# A helical minibinder against a beta-lactamase-related protein

The target is a beta-lactamase-related domain-containing protein from Alphaproteobacteria, or possibly one domain of it: MDAALDAMVSNGSIPYVVAALGNSAGPIWSGAAGERASGMAAGGDTIFRIVSMSKAVGATAALILADRGRLNWETPVEEILPEFARLVVIENGVETQLRRPARTKATLRNLATHTSGLAYEFWDGAVGRYLAESGMPSIVSGQRAGLLYPLAFDPGTAWQYGGGADWLGLAVSAIDGRSIDRFCIEEIFEPLGLTSTSFELNATSAALLGDVLARTENGELGSSVLNLDPPASPEFYGMGHALNSTAPDYLRFLRMWLGMGSLDGVRILSEATARDALRNQIGTLRIEPRSTVFAPATSDLDPMPGVELSHSLVAARTERQVPGRRAVGSAFWGGVLNTHFWLDPTADLAGVFMTQVVPFLDGYVMRDLEEFERLSYSLMI

The starting binder is a minibinder of 65 residues: MTEDEKYFLRYYLDMKRRFAKAFFDIGDEDLTEEDDKDFERTLLWFVENYMGKEMAEKMEAFINQ

Here is the predicted structure of the unmutated complex.
């Protein structure tokens, strides 16, 4: 394990990495390689902007309310957040986009499962065109105006990765009364002992933040021109992207999921709620590959090529045993800076593999992640 | 060519090709003048939101030379 991480860095595939494995009973292994900043070794205290790995945390927040009988997954979003009713569906394939009302109402389930009609501009050029023409800020701006993306399809009729988690986090806040950050701190971070997971960094934790590098032409690593820093004064925290964390903290969160709502004797979800949440929640819909329209930030959205994928309430879900890797029903996702996780309830195994590289799903990073996963399962024999 | 200008040219050409394919399923050489304006507005929106206002101004200056 350690030698493999060292090789990934010495080969120039990634600038540094922190990785960890655990099961429901405890950590199994952890390691790091490379420098997170000049002269500063990567390690378990390295802070990562985990971006879309925030989504699983936002889903857990909603599940806590559902478990308490305060959130119903079939409730229309517009009943909780009326501004959702005003979002238009855009018609793809026309020079001047046509806009119409949605034919169906998005539910809170649709937000968690990426079936609401919301889609990100990175993999949907029609959305990007709409945003540019409208002069809207991006959804990561921290402005409420940035939530008002158009729908690329009628709710419930397709799967596309989009800003549903940001809306779901706001729905949790509207139902509960606490701001989403206070809710997550009190109901998730504190009970699970996630002491290095936060929406904001102070001077001490900011000094532990890993540098972001970019994949350049010829496969080399270089400086990134992307500015993915969170806004200084957000109107709200987006559960689609807002968290910072460490590999050990995120592993504790995943171990709670392996324990079906419990970690080290502390329960935040009933076992029944946790088991149901990890099932396929999108029926016959499937995650399909989509081409990037903004290569500096992301590759094509095809995180496990050739593997049939559905989506749970928490994350993407594998529908087949992946030979030498995760079992059917495993959950996984990643952040745009190439922080990655999977959890495999069948094998009782979770893994975290974190670097800070753009573009998302960079081919070198994804090859290294696959090697790490295969080694993880070979060691469990 | 400066390093900034080389960077802008690479991303401008790549983005234009991707925009042409994503929107029209064609090559970038087949875009109309109106399509080019739409592309440039969309490119500048991405650059401003994900690379910053200063970078968007530099990209706009590059486009207009």
């Amino acid at each position: 394990m350690d030698a493999a991480l060292d090789a990934m860095v010495s080969n120039g595939s990634i600038p540094y990495v922190v990785a960890a494995l655990g099961n429901s009973a405890g950590p199994i292994w952890s390691g790091a390689a490379g420098e997170r900043a000049s002269g500063m070794a990567a390690g378990g205290d390295t802070i990562f902007r985990i971006v879309s790995m925030s989504k699983a945390v936002g889903a857990t927040a909603a599940l806590i309310l559902a478990d308490r009988g305060r959130l119903n997954w079939e409730t229309p979003v517009e009943e909780i957040l009326p501004e959702f009713a005003r979002l238009v569906v855009i018609e793809n394939g026309v020079e001047t986009q046509l806009r119409r009302p949605a034919r169906t109402k998005a539910t809170l389930r649709n937000l968690a499962t990426h079936t609401s009609g919301l889609a990100y501009e990175f993999w949907d050029g029609a959305v990007g065109r709409y945003l540019a023409e409208s002069g809207m800020p991006s959804i990561v701006s921290g402005q409420r105006a940035g939530l008002l993306y158009p729908l690329a399809f009628d709710p419930g009729t397709a799967w596309q990765y989009g800003g549903g988690a940001d809306w779901l986090g706001l729905a949790v806040s509207a139902i509960d009364g606490r701001s989403i950050d206070r809710f997550c701190i009190e109901e998730i971070f504190e009970p699970l002992g996630l002491t290095s997971t936060s929406f904001e960094l102070n001077a001490t934790s900011a000094a532990l933040l890993g540098d972001v590098l970019a994949r350049t032409e010829n496969g080399e690593l270089g400086s990134s021109v992307l500015n993915l820093d969170p806004p200084a004064s957000p109107e709200f925290y987006g559960m689609g992207h807002a968290l910072n964390s460490t590999a050990p903290d995120y592993l504790r969160f995943l171990r709670m999921w392996l324990g079906m709502g419990s970690l080290d004797g502390v329960r935040i979800l009933s076992e029944a709620t946790a088991r149901d949440a990890l099932r396929n929640q999108i029926g016959t819909l499937r995650i399909e590959p989509r081409s990037t329209v903004f290569a500096p930030a992301t590759s094509d959205l095809d995180p496990m090529p050739g593997v049939e994928l559905s989506h749970s309430l928490v994350a993407a879900r594998t529908e087949r045993q992946v030979p030498g890797r995760r079992a059917v029903g495993s959950a996984f996702w990643g952040g745009v800076l190439n922080t990655h996780f999977w959890l495999d309830p069948t094998a009782d195994l979770a893994g975290v593999f974190m670097t800070q590289v753009v573009p998302f799903l960079d081919g070198y990073v994804m090859r290294d992640l696959e090697e790490f996963e295969r080694l993880s399962y070979s060691l469990m024999i | 060519m400066t390093e900034d200008e080389k960077y802008f040219l690479r991303y401008y050409l790549d983005m234009k090709r991707r925009f042409a394919k994503a929107f029209f399923d064609i090559g970038d050489e087949d875009l109309t003048e109106e399509d080019d304006k739409d592309f440039e507005r969309t490119l500048l929106w991405f650059v401003e939101n994900y690379m910053g206002k200063e970078m968007a101004e530099k990209m706009e200056a590059f486009i207009n030379q």

The site includes a target helix running from Gly125 to Glu133 and the loops on either side, which carry Glu121, Phe122, Met136 and Ser138. Further target loops contribute Glu217, Val225 to Leu228, and Thr292 to Pro296. The binder faces this surface mainly with its first two helices.

All structures and outcomes here are computed predictions, and none rests on a binding measurement. Each design makes one substitution in the incumbent, the best design so far, and is compared with it.

## Around the target's Arg129

What is the effect of glutamine in place of the binder's Asp38, a second-helix residue that forms a salt bridge with target Arg129?

The substitution is predicted to be neutral, and the starting design remains the incumbent. Gln38 loses the salt bridge but still lies against Arg129 and also reaches target Glu133. Elsewhere, binder Thr42 meets target Gly128, while binder Arg41 leaves target Ala132. The new contacts may offset those lost.

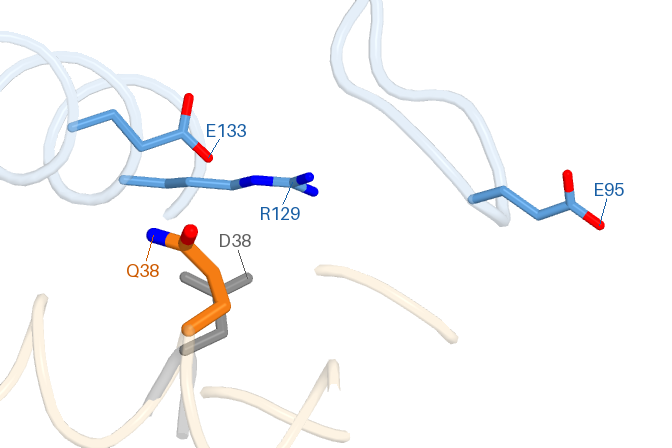
Glutamine (orange) in place of Asp38 (gray), with target Glu95, Arg129 and Glu133 in blue. Here and below, any dashes link polar atoms that lie close in one sampled model; only those that persist from model to model count as bonds in the text.

Phe23, in the binder's first helix, rests against target Gly125, Ala126 and Arg129. How does a design fare with leucine in place of Phe23?

Predicted affinity increases, and this design becomes the incumbent. Leu23 stays against Gly125 and Ala126. Glycine and alanine leave the backbone of the target helix exposed, and a smaller, more flexible side chain may settle there more easily than a rigid ring.

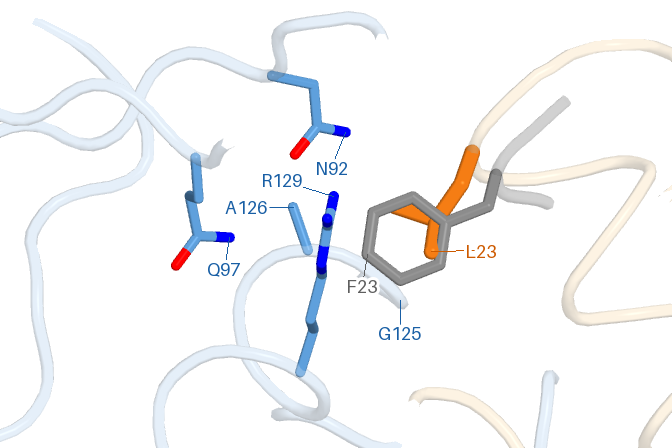
Leucine in place of Phe23, with target Asn92, Gly125, Ala126 and Arg129.

What follows from histidine in place of Leu23, which now touches target Gly125 and Ala126?

The calculation disfavors it, so leucine stays. His23 keeps both contacts, reaches target Arg129 and forms a hydrogen bond to the backbone of Gly125, so lost contacts do not explain the result. Histidine and phenylalanine both fall behind leucine, which suggests that a flat ring suits this spot poorly.

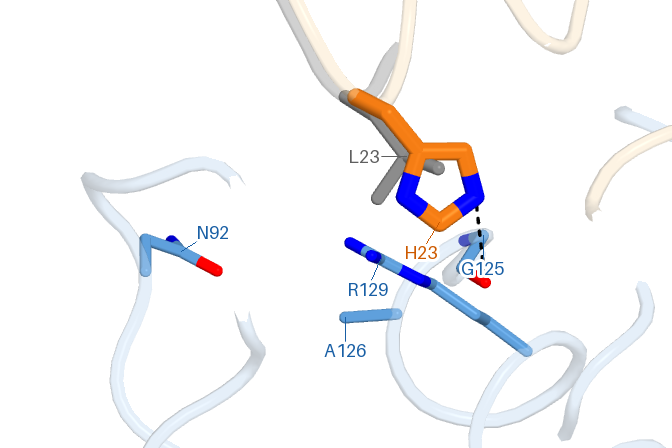
Histidine in place of Leu23, beside target Gly125, Ala126 and Arg129.

## Along the binder's second helix

The binder's Trp45 lies among target Glu121, Leu131, Ala132 and Ser138 and hydrogen-bonds to the backbone of target Met136. What happens with arginine in place of Trp45?

The modelled interface deteriorates, and tryptophan is retained. Arg45 forms a salt bridge with Glu121 and preserves the contacts with Leu131, Ala132 and Met136, but not Ser138. Nearby, binder Asn49 loses its hydrogen bond to Ser138, and binder Asp38 and Arg41 lose some packing against the target helix. The broad indole ring probably fills this space and steadies its neighbors in a way that a slender, charged chain cannot.

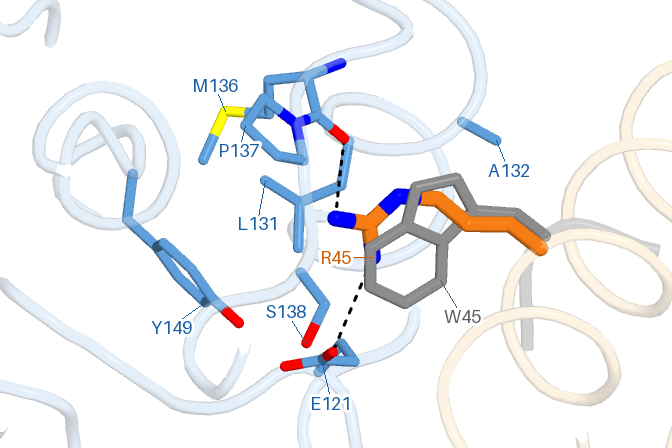
Arginine in place of Trp45, among target Glu121, Leu131, Ala132, Met136 and Ser138.

One turn along, binder Asn49 touches target Ser138 and hydrogen-bonds to its backbone. How does phenylalanine in place of Asn49 compare?

Predicted affinity is essentially unchanged, and the incumbent keeps asparagine. Phe49 cannot make that hydrogen bond, but it leans on target Pro137 and Ser138, while binder Tyr50 gains a hydrogen bond to Ser138. The salt bridge between binder Arg10 and target Glu217 disappears, as does the packing of binder Asp38 against target Arg129. Gains and losses appear to cancel.

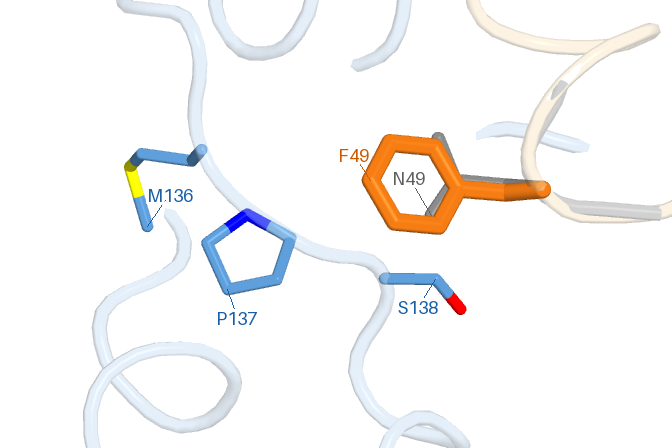
Phenylalanine in place of Asn49, with target Met136, Pro137 and Ser138.

Binder Asp35 has no consistent contact with the target, although in the starting design it sits near the like charge of target Glu95. What does tyrosine in place of Asp35 do?

This design is inferior by the score and is set aside. Tyr35 only grazes target Val94. Binder Met15 and Phe19 gain contacts with target Phe294 and Gly125, respectively, while binder Asp38 loses packing against target Arg129. These shifts offer no clear explanation, though the large ring seems to find little to rest on.

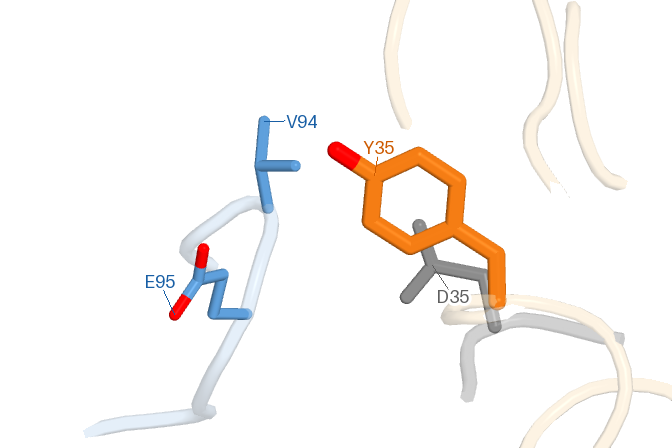
Tyrosine in place of Asp35, near target Val94 and Glu95.

## The face of the binder's first helix

What is the result of isoleucine in place of the binder's Tyr11, whose side chain lies against target Pro296?

The calculation favors this design, which becomes the incumbent and carries both Ile11 and Leu23. Ile11 scarcely reaches Pro296, and contacts are lost between binder Leu23 and target Ala126 and between binder Tyr50 and target Phe294. The contacts therefore do not account for the gain. One possibility is that a smaller side chain lets the helix sit more comfortably beside this loop.

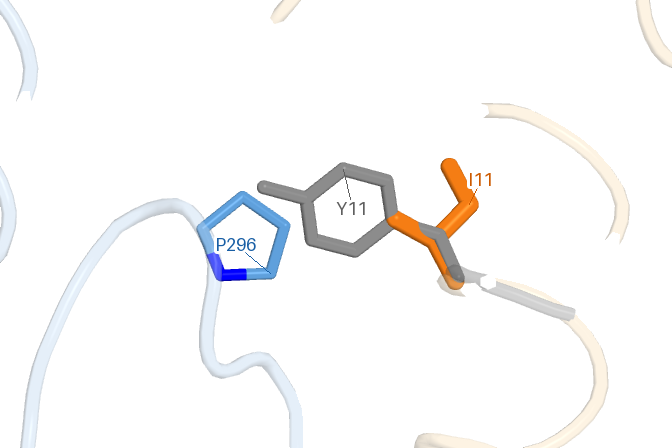
Isoleucine in place of Tyr11, with target Pro296.

Binder Arg18 runs alongside Thr292 and Val293 of the same target loop. How does the interface respond to leucine in place of Arg18?

Predicted affinity decreases, and arginine stays. Leu18 touches the same target residues, while binder Leu23 shifts from target Arg129 to Ala126. Arginine's length or charge may matter at this loop, which also carries the acidic Asp300, but the contacts alone do not show why.

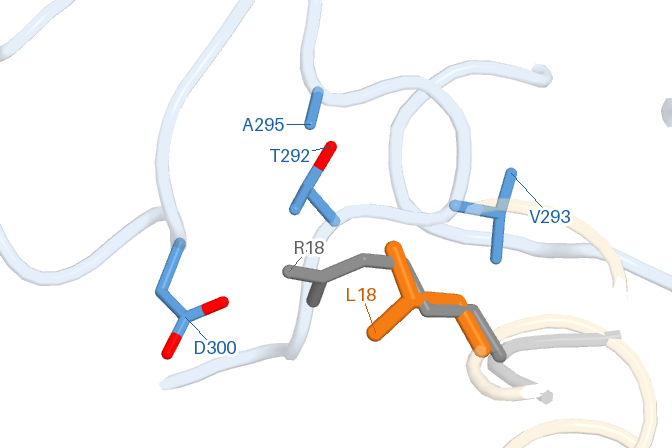
Leucine in place of Arg18, with target Thr292, Val293, Ala295 and Asp300.

In the incumbent, Leu23 sits against target Gly125 and Arg129. What comes of asparagine in place of Leu23?

The two designs are about level by the score, so leucine is carried forward. Asn23 keeps both contacts and adds hydrogen bonds to target Asn92 and the backbone of target Ala126. Binder Phe24 reaches Arg129, but binder Thr42 and Phe46 lose touch with target Gly128 and Val293, respectively. Leucine and asparagine are similar in size and branching, so shape seems to matter more here than polarity.

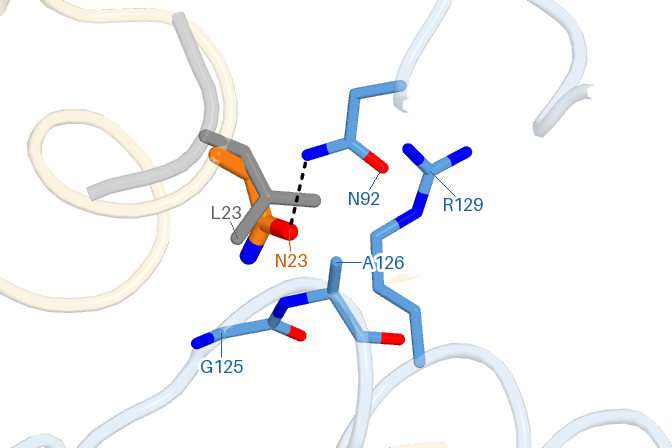
Asparagine in place of Leu23, with target Asn92, Gly125, Ala126 and Arg129.

Binder Arg10 lies against target Glu217 and forms a salt bridge with it. Where does a design with leucine in place of Arg10 rank?

The calculation has no real preference, and the incumbent stands. Leu10 makes no lasting contact with the target. The ion pair probably contributes little, as is common when water competes for both charges.

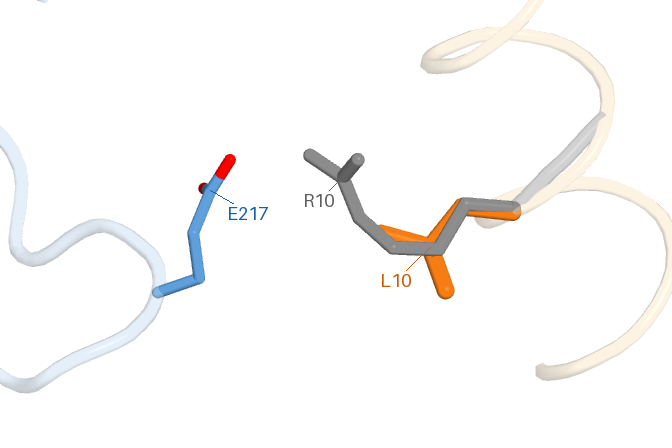
Leucine in place of Arg10, with target Glu217.

And what of leucine in place of the binder's Tyr7, which contacts target Val225?

This substitution is predicted to be neutral and is not adopted. Leu7 meets Val225 as tyrosine does, suggesting that this nonpolar contact needs neither the ring nor its hydroxyl group.

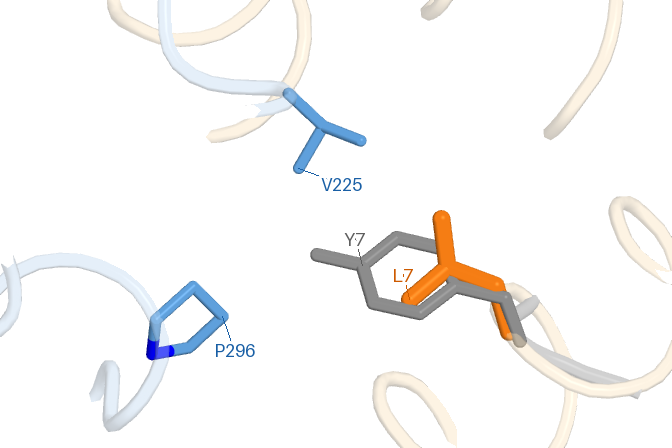
Leucine in place of Tyr7, with target Val225 and Pro296.

## Where the second helix meets the target's helix and loops

Binder Asp38 still forms its salt bridge with target Arg129. What is the consequence of leucine in place of Asp38?

Predicted affinity holds about steady, and aspartate remains. Leu38 rests against target Arg129 and Glu133. Binder Leu23 regains target Ala126, and binder Thr42 trades target Gly128 for Ala132. With glutamine and leucine each matching aspartate, contact along these long target side chains seems able to stand in for the charge pair.

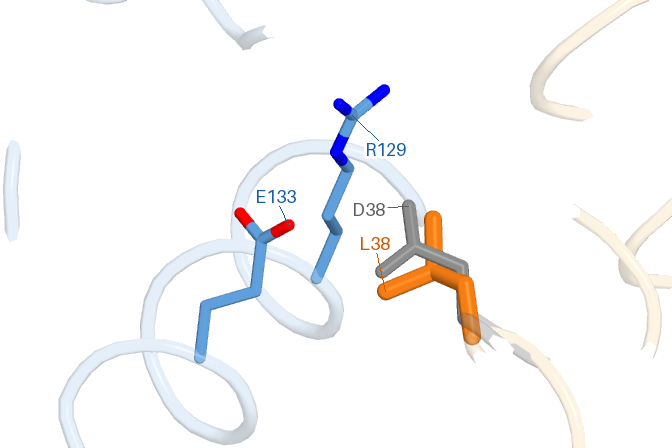
Leucine in place of Asp38, beside target Arg129 and Glu133.

The binder's Met51 lies in a nonpolar patch formed by target Val225, Leu226, Phe294 and Pro296. How does phenylalanine in place of Met51 perform?

The modelled interface neither improves nor deteriorates appreciably, so methionine is kept. Phe51 touches the same residues. The patch apparently accepts either a flexible hydrophobic chain or an aromatic ring.

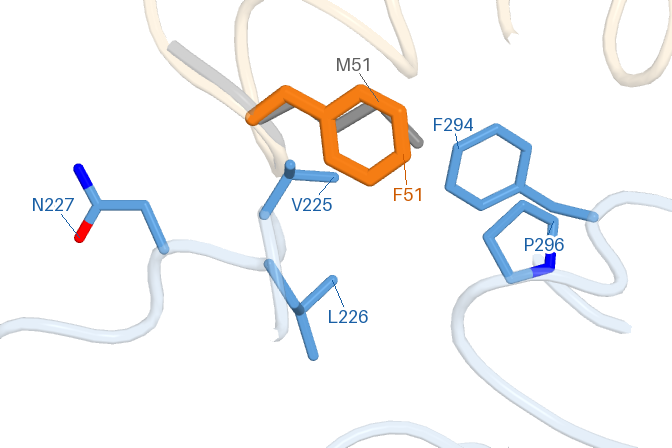
Phenylalanine in place of Met51, among target Val225, Leu226, Phe294 and Pro296.

What happens with tyrosine in place of the binder's Thr42, which sits against target Gly128?

The design roughly ties with the incumbent by the score, and threonine stays. Tyr42 covers Gly128 and extends to target Arg129. Binder Arg18 gains a hydrogen bond to the backbone of target Thr292, while binder Met15 and Leu23 reach target Phe294 and Ala126, respectively. Why these additions bring no predicted benefit is unclear, though accommodating the ring may have a cost.

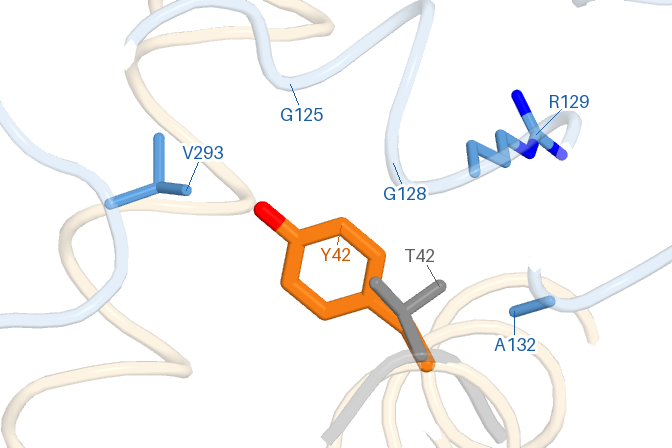
Tyrosine in place of Thr42, with target Gly125, Gly128, Arg129, Ala132 and Val293.

## The whole interface

The best design of the series has leucine in place of Phe23 and isoleucine in place of Tyr11. It is far superior to the starting design by the score, and its interface is predicted with confidence.

Its sequence is: MTEDEKYFLRIYLDMKRRFAKALFDIGDEDLTEEDDKDFERTLLWFVENYMGKEMAEKMEAFINQ

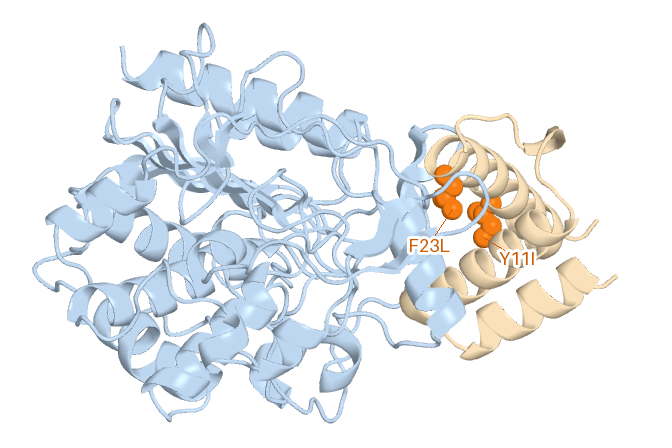
The whole complex, with the target in pale blue, the binder in pale orange, and binder Ile11 and Leu23 as orange spheres.

The predictions favor a binder whose second helix presents large aromatic and nonpolar side chains. Trp45 sits against target Leu131 and Ala132 and bonds to the backbone of target Met136. Binder Phe46 and Tyr50 both meet target Glu121 and Phe122, although their importance is inferred from contacts alone. Methionine or phenylalanine at binder position 51 covers the patch around target Leu226 and Phe294.

On the binder's first helix, the calculation prefers a compact side chain such as leucine or asparagine at position 23, isoleucine over tyrosine at 11, and arginine over leucine at 18. Binder positions 7, 10, 38, 42 and 49 tolerate the alternatives tried, even when a salt bridge or hydrogen bond is given up.

The choices to avoid, by these predictions, are phenylalanine or histidine at 23, tyrosine at 11 or 35, leucine at 18, and arginine at 45. At this site, side-chain fit appears to be a better guide to predicted affinity than added hydrogen bonds or salt bridges.